The target was the SseB protein N-terminal domain-containing protein from Pseudomonadota.

Target sequence: MTATEARNELEAKILEAQEGRITSDDLLQTLMGSQVFMPVQDEKAPVLNVQRSTRAQPLVLSAEEGTPILVLFSSPERAKPFLVDYPGFTGGILESFKWVLQNMGSGYGIMLNPDSEVGFDMEPETVQDLIRQLADSETQH

Starting antibody Fv, with heavy (H:) and light (L:) chains each numbered sequentially: VH: QVQLVQSGAEVKKPGSSVKVSCKASGGHFERYGYHWVRQAPGQGLEWIGRIQVSLDKTNYNQKFKGRATITADKSTSTAYMELSSLRSEDTAVYYCARSDILQPSYFDYWGQGTLVTVSS VL: QIQLTQSPSSLSASVGDRVTITCSASSSVRRIYWYQQKPGKAPKAWIYYTSRLASGVPSRFSGSGSGTDYTLTISSLQPEDFATYYCQQYSAGPWTFGGGTKVEIK

A model of the two together, with the target as the first chain:
């Protein structure tokens, strides 16, 4: 097994958090300022409660209890091995994480880099807290 | 230095309740989920439930729903698990463990365990 | 509810042996975690995110797998490695553990 190495600044911070050198709050602040890759499908897909204006459909998995999980990656290169199992998802959108929170609604969890050792998971309530935090910061000035 | 220190062993009669405590130190109590896992003598690990402190959210294994109550006291950095209607099959060591909000499945620190013996 | 089946339930091995423990999930999971437990002690975090070693875990340990099939490997067994190893997952619903694999001295 090849040792995991960071390929960008977000991934470097993920490793630092995993190793206990920064807090989860520090990682979340980095993520709020980072770009992420969101796989999309140009064809029709059953994606409830997650919507884009362009008819592109994000990759959403269903948790065992029916909770939607939005799949994101730190780069397109991290997505490529994972998307082998999802042939309708041949491309994606490289956007800020803030943009994802502003445009993907609520009630979902997030898996970032699900097949990589350099990743993390967020429960829907964690995502909701970030959405709320973002809304609060936009109204304080 | 993270520590989870649990309350001492208990001997209980069938039909009664037990409340086990888990005091956390060396971290930011509110950033973690606190899980309860039990181990009957000679058996494997069984997840009972958890509380995510900052989200005030609890989840229970269906087997224990209605009998287990998990709470947290932020002022003392202490998580609690209460199990009611005890039976001899509830005899086990009860562990608390914590997980970071971004790694909800990784139980990075565990308490020392609390033996609960249910006998008449 | 995803069930984890560990194999074997126990094994006997000698110091220096290569040991492989398997964990099979009833449906696909994304990440597997491993814990080491010695008799009378609490479990310790051992491997997270399928293959990352917890702090202080010797490099002779490795984890791998994907989908439903995961392994923990000890390349050269040492006396301090005799313990029970549990796999664990959370994809949805409840956290679940495997039944454990006890590694004993031959």
């Amino acid at each position: 097994m090849t040792a995991t190495e960071a390929r960008n600044e977000l991934e470097a911070k993920i490793l630092e958090a995993q190793e206990g050198r920064i807090t989860s709050d520090d990682l979340l602040q980095t993520l709020m300022g980072s770009q992420v890759f969101m796989p999309v499908q140009d064809e029709k897909a059953p994606v409830l409660n997650v919507q884009r204006s362009t008819r592109a459909q994000p990759l959403v998995l269903s948790a065992e209890e029916g909770t939607p999980i939005l799949v994101l990656f730190s780069s397109p290169e991290r997505a490529k091995p994972f998307l082998v199992d999802y042939p309708g998802f041949t491309g994606g959108i490289l956007e800020s994480f803030k943009w994802v929170l502003q445009n993907m609604g609520s009630g979902y969890g997030i898996m970032l880099n699900p097949d990589s050792e350099v990743g993390f998971d967020m429960e829907p309530e964690t995502v909701q807290d970030l959405i709320r935090q973002l809304a609060d910061s936009e109204t304080q000035h | 230095q993270v520590q989870l220190v649990q309350s001492g062993a208990e001997v209980k009669k069938p039909g009664s309740s037990v409340k086990v405590s888990c005091k956390a130190s060396g971290g930011h109590f509110e950033r973690y989920g606190y899980h309860w896992v039990r181990q009957a003598p000679g058996q494997g690990l069984e997840w009972i439930g958890r509380i995510q402190v900052s989200l005030d959210k609890t989840n229970y294994n269906q087997k224990f729903k209605g009998r287990a109550t998990i709470t947290a006291d932020k002022s003392t950095s202490t998580a609690y698990m209460e199990l009611s209607s005890l039976r001899s099959e509830d005899t086990a060591v009860y562990y608390c463990a914590r997980s970071d909000i971004l790694q909800p499945s990784y139980f990075d620190y565990w308490g020392q365990g609390t033996l609960v013996t249910v006998s008449s | 509810q995803i069930q984890l089946t560990q194999s074997p339930s126990s094994l006997s091995a000698s110091v220096g042996d290569r040991v492989t423990i398997t964990c099979s999930a009833s449906s696909s999971v994304r990440r597997i975690y491993w814990y080491q437990q010695k008799p009378g002690k609490a479990p310790k975090a051992w491997i997270y995110y399928t293959s990352r070693l917890a702090s202080g875990v010797p490099s002779r340990f490795s984890g791998s797998g994907s989908g439903t099939d995961y392994t923990l490997t000890i390349s050269s067994l040492q006396p301090e490695d005799f313990a029970t190893y549990y796999c664990q997952q959370y994809s949805a619903g409840p956290w679940t553990f495997g039944g454990g694999t006890k590694v004993e001295i031959k």

Every structure and binding outcome described here was computed rather than measured.

## Variant 1: H:Pro104 to Val

With H:Pro104 to Val, predicted binding came out far weaker than for the starting design. This CDR-H3 proline had only grazed the target's Asp121 and Glu123, and the variant could not be placed reliably. Proline restricts the backbone, so it may have mattered mainly for loop shape.

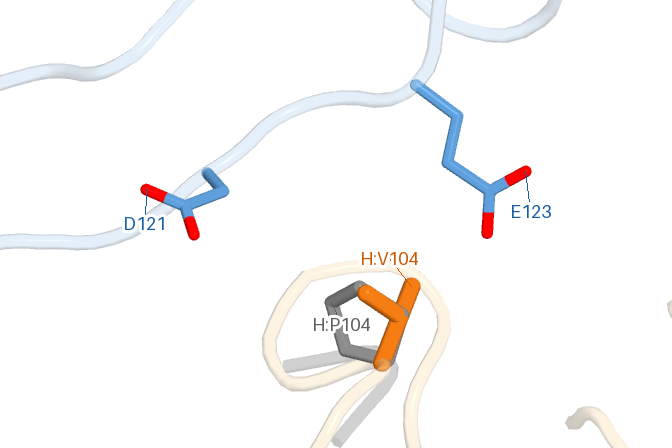
H:Pro104 to Val near target Asp121 and Glu123, with the old side chain gray, the new one orange and target residues blue. Throughout, dashed lines are the polar contacts of just the one model drawn; only those that persist from model to model count as bonds in the text.

## Variant 2: H:Lys57 to Asp

Replacing H:Lys57 with Asp resulted in a large predicted loss of binding. The CDR-H2 lysine had formed salt bridges with target Glu123 and Glu125. No dependable complex emerged, but aspartate would presumably have turned that attraction into repulsion.

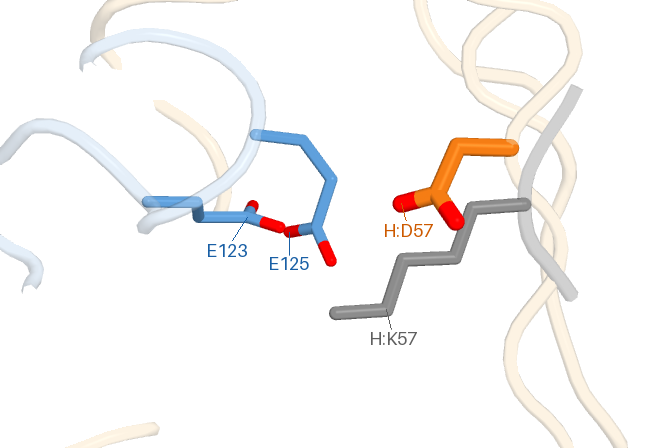
H:Lys57 to Asp beside target Glu123 and Glu125.

## Variant 3: L:Arg31 to Gly

The L:Arg31 to Gly variant lost predicted affinity. This CDR-L1 arginine had packed against target Asp121, formed a salt bridge with it, and hydrogen-bonded to the target backbone at Leu112 and Ser116. The variant's placement was uncertain, but glycine had no side chain to supply these interactions.

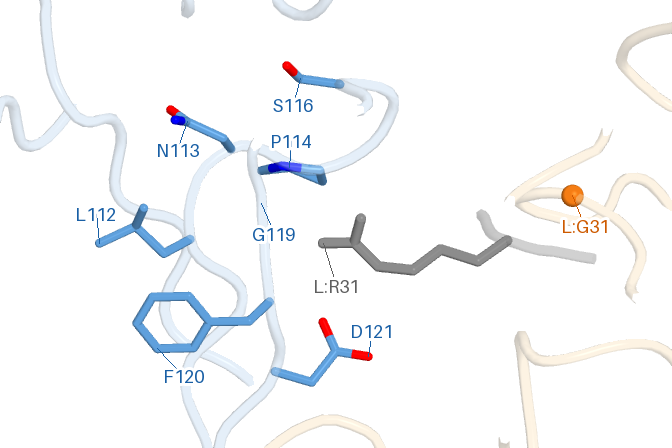
L:Arg31 to Gly near target Leu112, Ser116 and Asp121.

## Variant 4: H:Leu102 to Asn

With H:Leu102 to Asn, computed binding came out far weaker than for the start. The CDR-H3 leucine had rested against the target's helical residues Ser24, Leu27 and Leu28. The variant had no clear binding mode, and a polar amide probably suited this largely hydrophobic patch poorly.

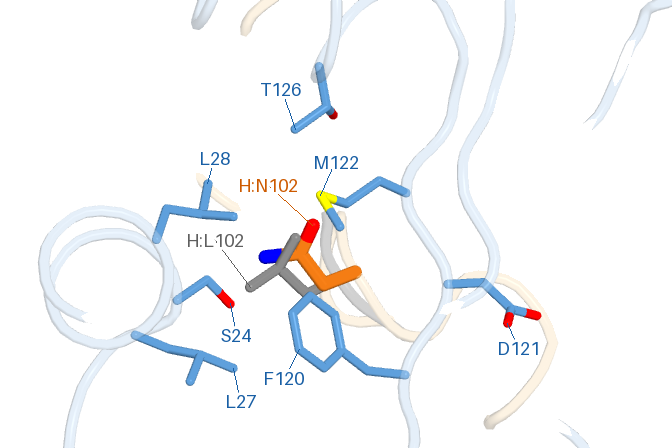
H:Leu102 to Asn beside target Ser24, Leu27 and Leu28.

## Variant 5: H:Leu102 to Tyr

When the binder took on H:Leu102 to Tyr, the result was a predicted loss of binding, though smaller than with asparagine. Again the complex was unresolved. Tyrosine may have retained some hydrophobic character while being too bulky for the space beside target Leu27 and Leu28.

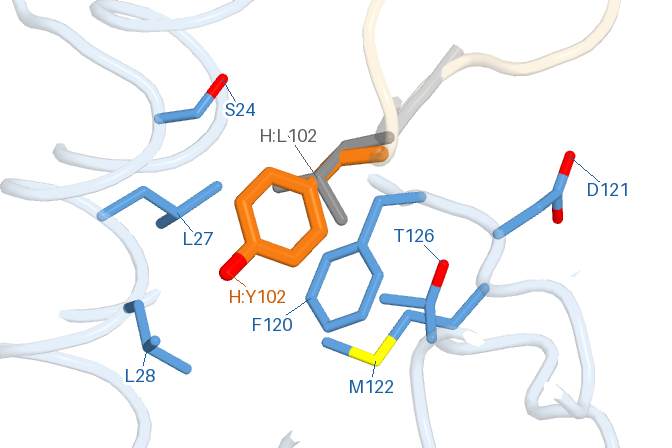
H:Leu102 to Tyr near target Leu27, Leu28 and Phe120.

## Variant 6: L:Gly93 to Asn

The L:Gly93 to Asn variant lost modelled affinity. The CDR-L3 glycine had merely brushed target Glu65, and the variant gave no trustworthy structure, so contacts did not explain the loss. The loop may have needed glycine's small size or backbone freedom.

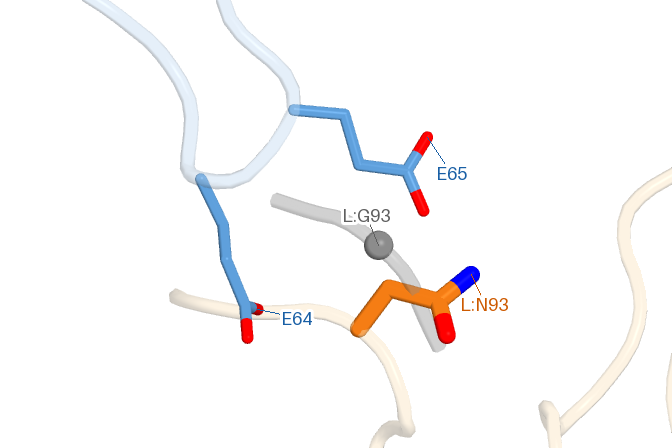
L:Gly93 to Asn beside target Glu64 and Glu65.

## Variant 7: L:Ala92 to Asp

With L:Ala92 to Asp, predicted binding came out far weaker than for the start, which remained the best design so far. The CDR-L3 alanine had sat against target Ala63 and Glu64. Although the new arrangement was uncertain, a larger, negative side chain probably fitted badly against this acidic strand.

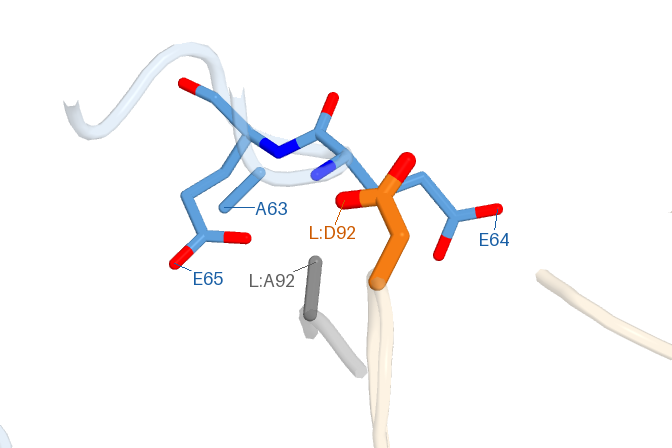
L:Ala92 to Asp, laid onto the earlier design's pose, with target Ala63, Glu64 and Glu65.

## Variant 8: H:Arg31 to Asp

Changing H:Arg31 to Asp brought a predicted improvement in binding, and the replacement was carried forward. The CDR-H1 arginine had formed a salt bridge with target Asp25, whereas aspartate made no persistent contact. L:Tyr49 also stopped packing against target Gln18. These losses did not explain the gain, but showed that a modelled salt bridge need not be worth keeping.

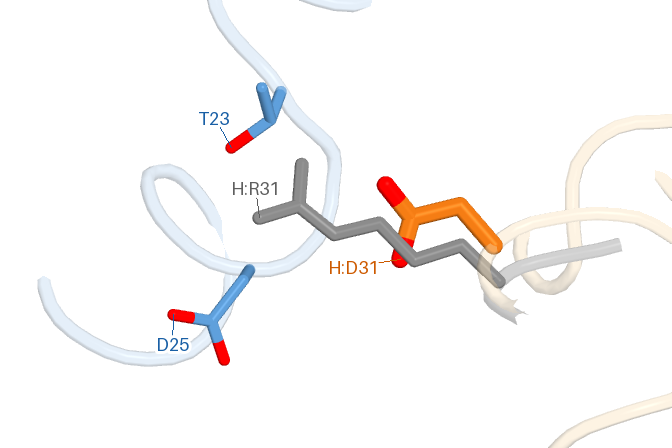
H:Arg31 to Asp near target Thr23 and Asp25.

## Variant 9: L:Tyr48 to His

The L:Tyr48 to His variant roughly kept the predicted affinity of the best design so far and was not adopted. This framework tyrosine had by then only skimmed target Gln18, and histidine found no lasting partner. L:Arg30 lost its salt bridge to target Asp115 and L:Tyr49 its packing against target Gly119, at no evident cost.

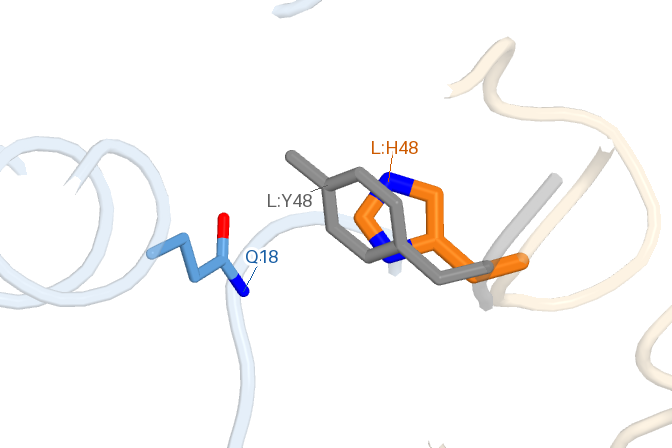
L:Tyr48 to His beside target Gln18.

## Variant 10: H:Gln103 to Tyr

With H:Gln103 to Tyr, computed binding came out about equal to the best design so far, so glutamine stayed. This CDR-H3 residue had lightly touched target Ala17 and Gln18, while tyrosine packed against both and Phe120. Two hydrogen bonds disappeared, from the L:Gln1 backbone to target Glu64 and from L:Arg52 to the target Glu117 backbone, perhaps offsetting the added packing.

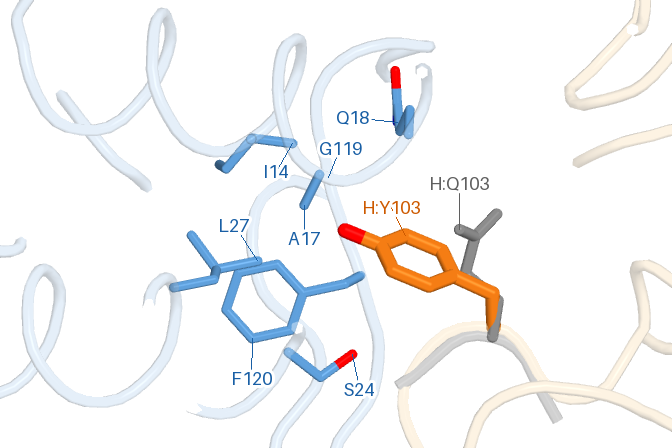
H:Gln103 to Tyr near target Ala17, Gln18 and Phe120.

## Variant 11: L:Gly93 to His

Taking on L:Gly93 to His resulted in a predicted loss of binding. Glycine had grazed target Glu64 and Glu65, and histidine grazed only Glu64. L:Tyr90 gained a hydrogen bond to target Asp121, but the same two bonds were lost as in variant 10. Together with the asparagine result, this suggested that a side chain here disturbed CDR-L3.

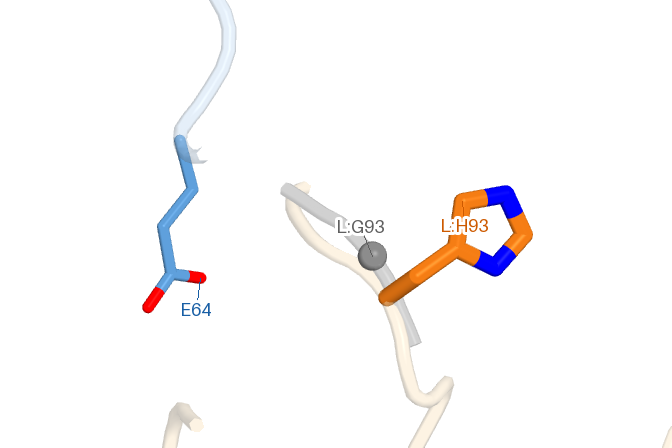
L:Gly93 to His beside target Glu64.

## Variant 12: H:Lys57 to Tyr

The H:Lys57 to Tyr variant lost much of its predicted affinity and could not be positioned with confidence. Neutral tyrosine could not reproduce lysine's salt bridges to target Glu123 and Glu125. Since aspartate had also fared badly, losing the positive charge was a likelier shared cause than repulsion alone.

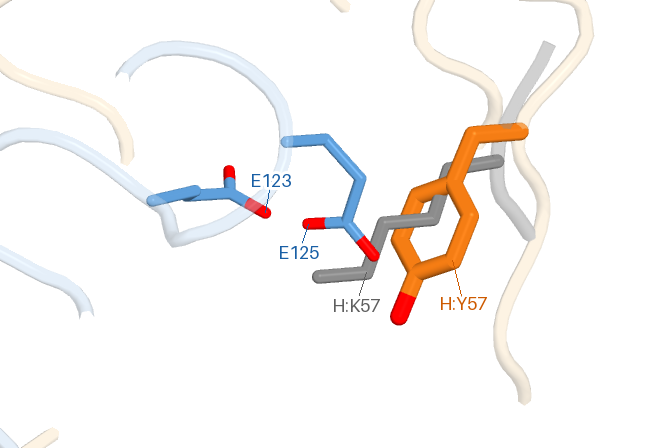
H:Lys57 to Tyr, laid onto the earlier design's pose, with target Glu123 and Glu125.

## Variant 13: L:Tyr49 to Asn

With L:Tyr49 to Asn, predicted binding came out stronger than for the best design so far, and the replacement was kept. The CDR-L2 tyrosine had packed against target Glu117 and Gly119 and hydrogen-bonded to the latter's backbone. Asparagine only brushed target Gln18 and Glu117.

Elsewhere, H:Gln103 gained packing against target Gln18. L:Arg30 switched its salt bridge from target Asp115 to Asp121 and lost its packing against target Phe82, while L:Arg52 lost its bond to the target Glu117 backbone. The smaller residue may have let its neighbours settle more favorably, though the contacts gave no clear cause.

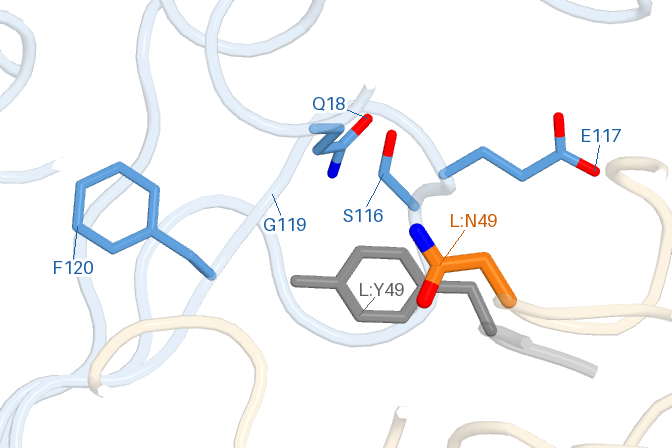
L:Tyr49 to Asn near target Gln18, Glu117 and Gly119.

## Variant 14: H:Asp100 to Tyr

When the binder took on H:Asp100 to Tyr, the result was a large predicted improvement in binding, and the replacement was retained. The CDR-H3 aspartate had hydrogen-bonded to target Ser24. Tyrosine packed against it instead, and the binder shifted on the target.

H:His28 and H:Asp31 now packed against target Thr23, and H:Asp31 hydrogen-bonded to the target Ser24 backbone. H:Lys57 lost its salt bridge to target Glu123, while H:Leu102 and H:Gln103 stopped packing against target Ser24 and Gln18, respectively. The gain plausibly came from bringing CDR-H1 into contact and removing a negative charge facing an acidic target.

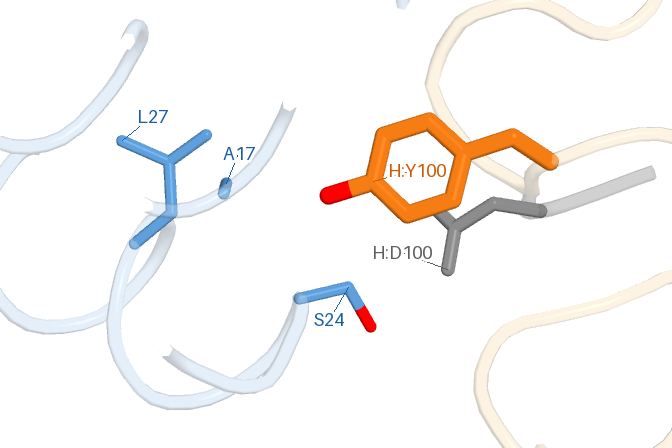
H:Asp100 to Tyr near target Ala17, Ser24 and Leu27.

## The resulting design

Variant 14 was the best overall, combining H:Arg31 to Asp, L:Tyr49 to Asn and H:Asp100 to Tyr. Its predicted binding was far stronger than the start's, and its interface was modelled with confidence.

Final sequence: VH: QVQLVQSGAEVKKPGSSVKVSCKASGGHFEDYGYHWVRQAPGQGLEWIGRIQVSLDKTNYNQKFKGRATITADKSTSTAYMELSSLRSEDTAVYYCARSYILQPSYFDYWGQGTLVTVSS VL: QIQLTQSPSSLSASVGDRVTITCSASSSVRRIYWYQQKPGKAPKAWIYNTSRLASGVPSRFSGSGSGTDYTLTISSLQPEDFATYYCQQYSAGPWTFGGGTKVEIK

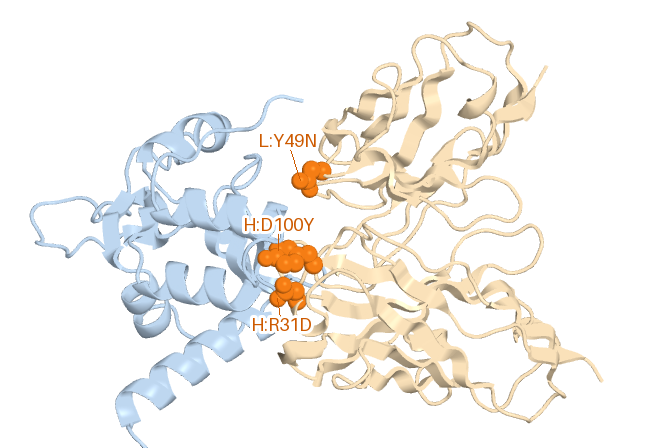
The final complex, with the target pale blue, the binder pale orange and side chains differing from the start as orange spheres.

## What the target wanted from a binder

The predictions favored a hydrophobic anchor at H:102, where leucine met target Leu27, Leu28 and Phe120 and outperformed both asparagine and tyrosine. They also favored tyrosine over aspartate at H:100, against target Ser24, with CDR-H1 alongside at target Thr23.

Positive side chains suited the target's acidic stretch. In the final model, L:Arg31 paired with target Asp121, H:Arg50 with target Glu123 and Glu125, and L:Arg52 with target Glu117, although the latter two arginines were never varied. H:Lys57 tolerated neither replacement before the binder shifted, but it was not among the final contacts.

The predictions also favored keeping H:Pro104 and L:Gly93, probably for loop shape, and the small L:Ala92 beside the target strand carrying Glu64. They argued against acidic residues at H:57 or L:92, and against stripping the side chain from L:31. Neither positive charge nor extra contact was a rule, however: aspartate beat arginine at H:31, asparagine beat a better-packed tyrosine at L:49, and added aromatic packing at H:103 brought no predicted gain.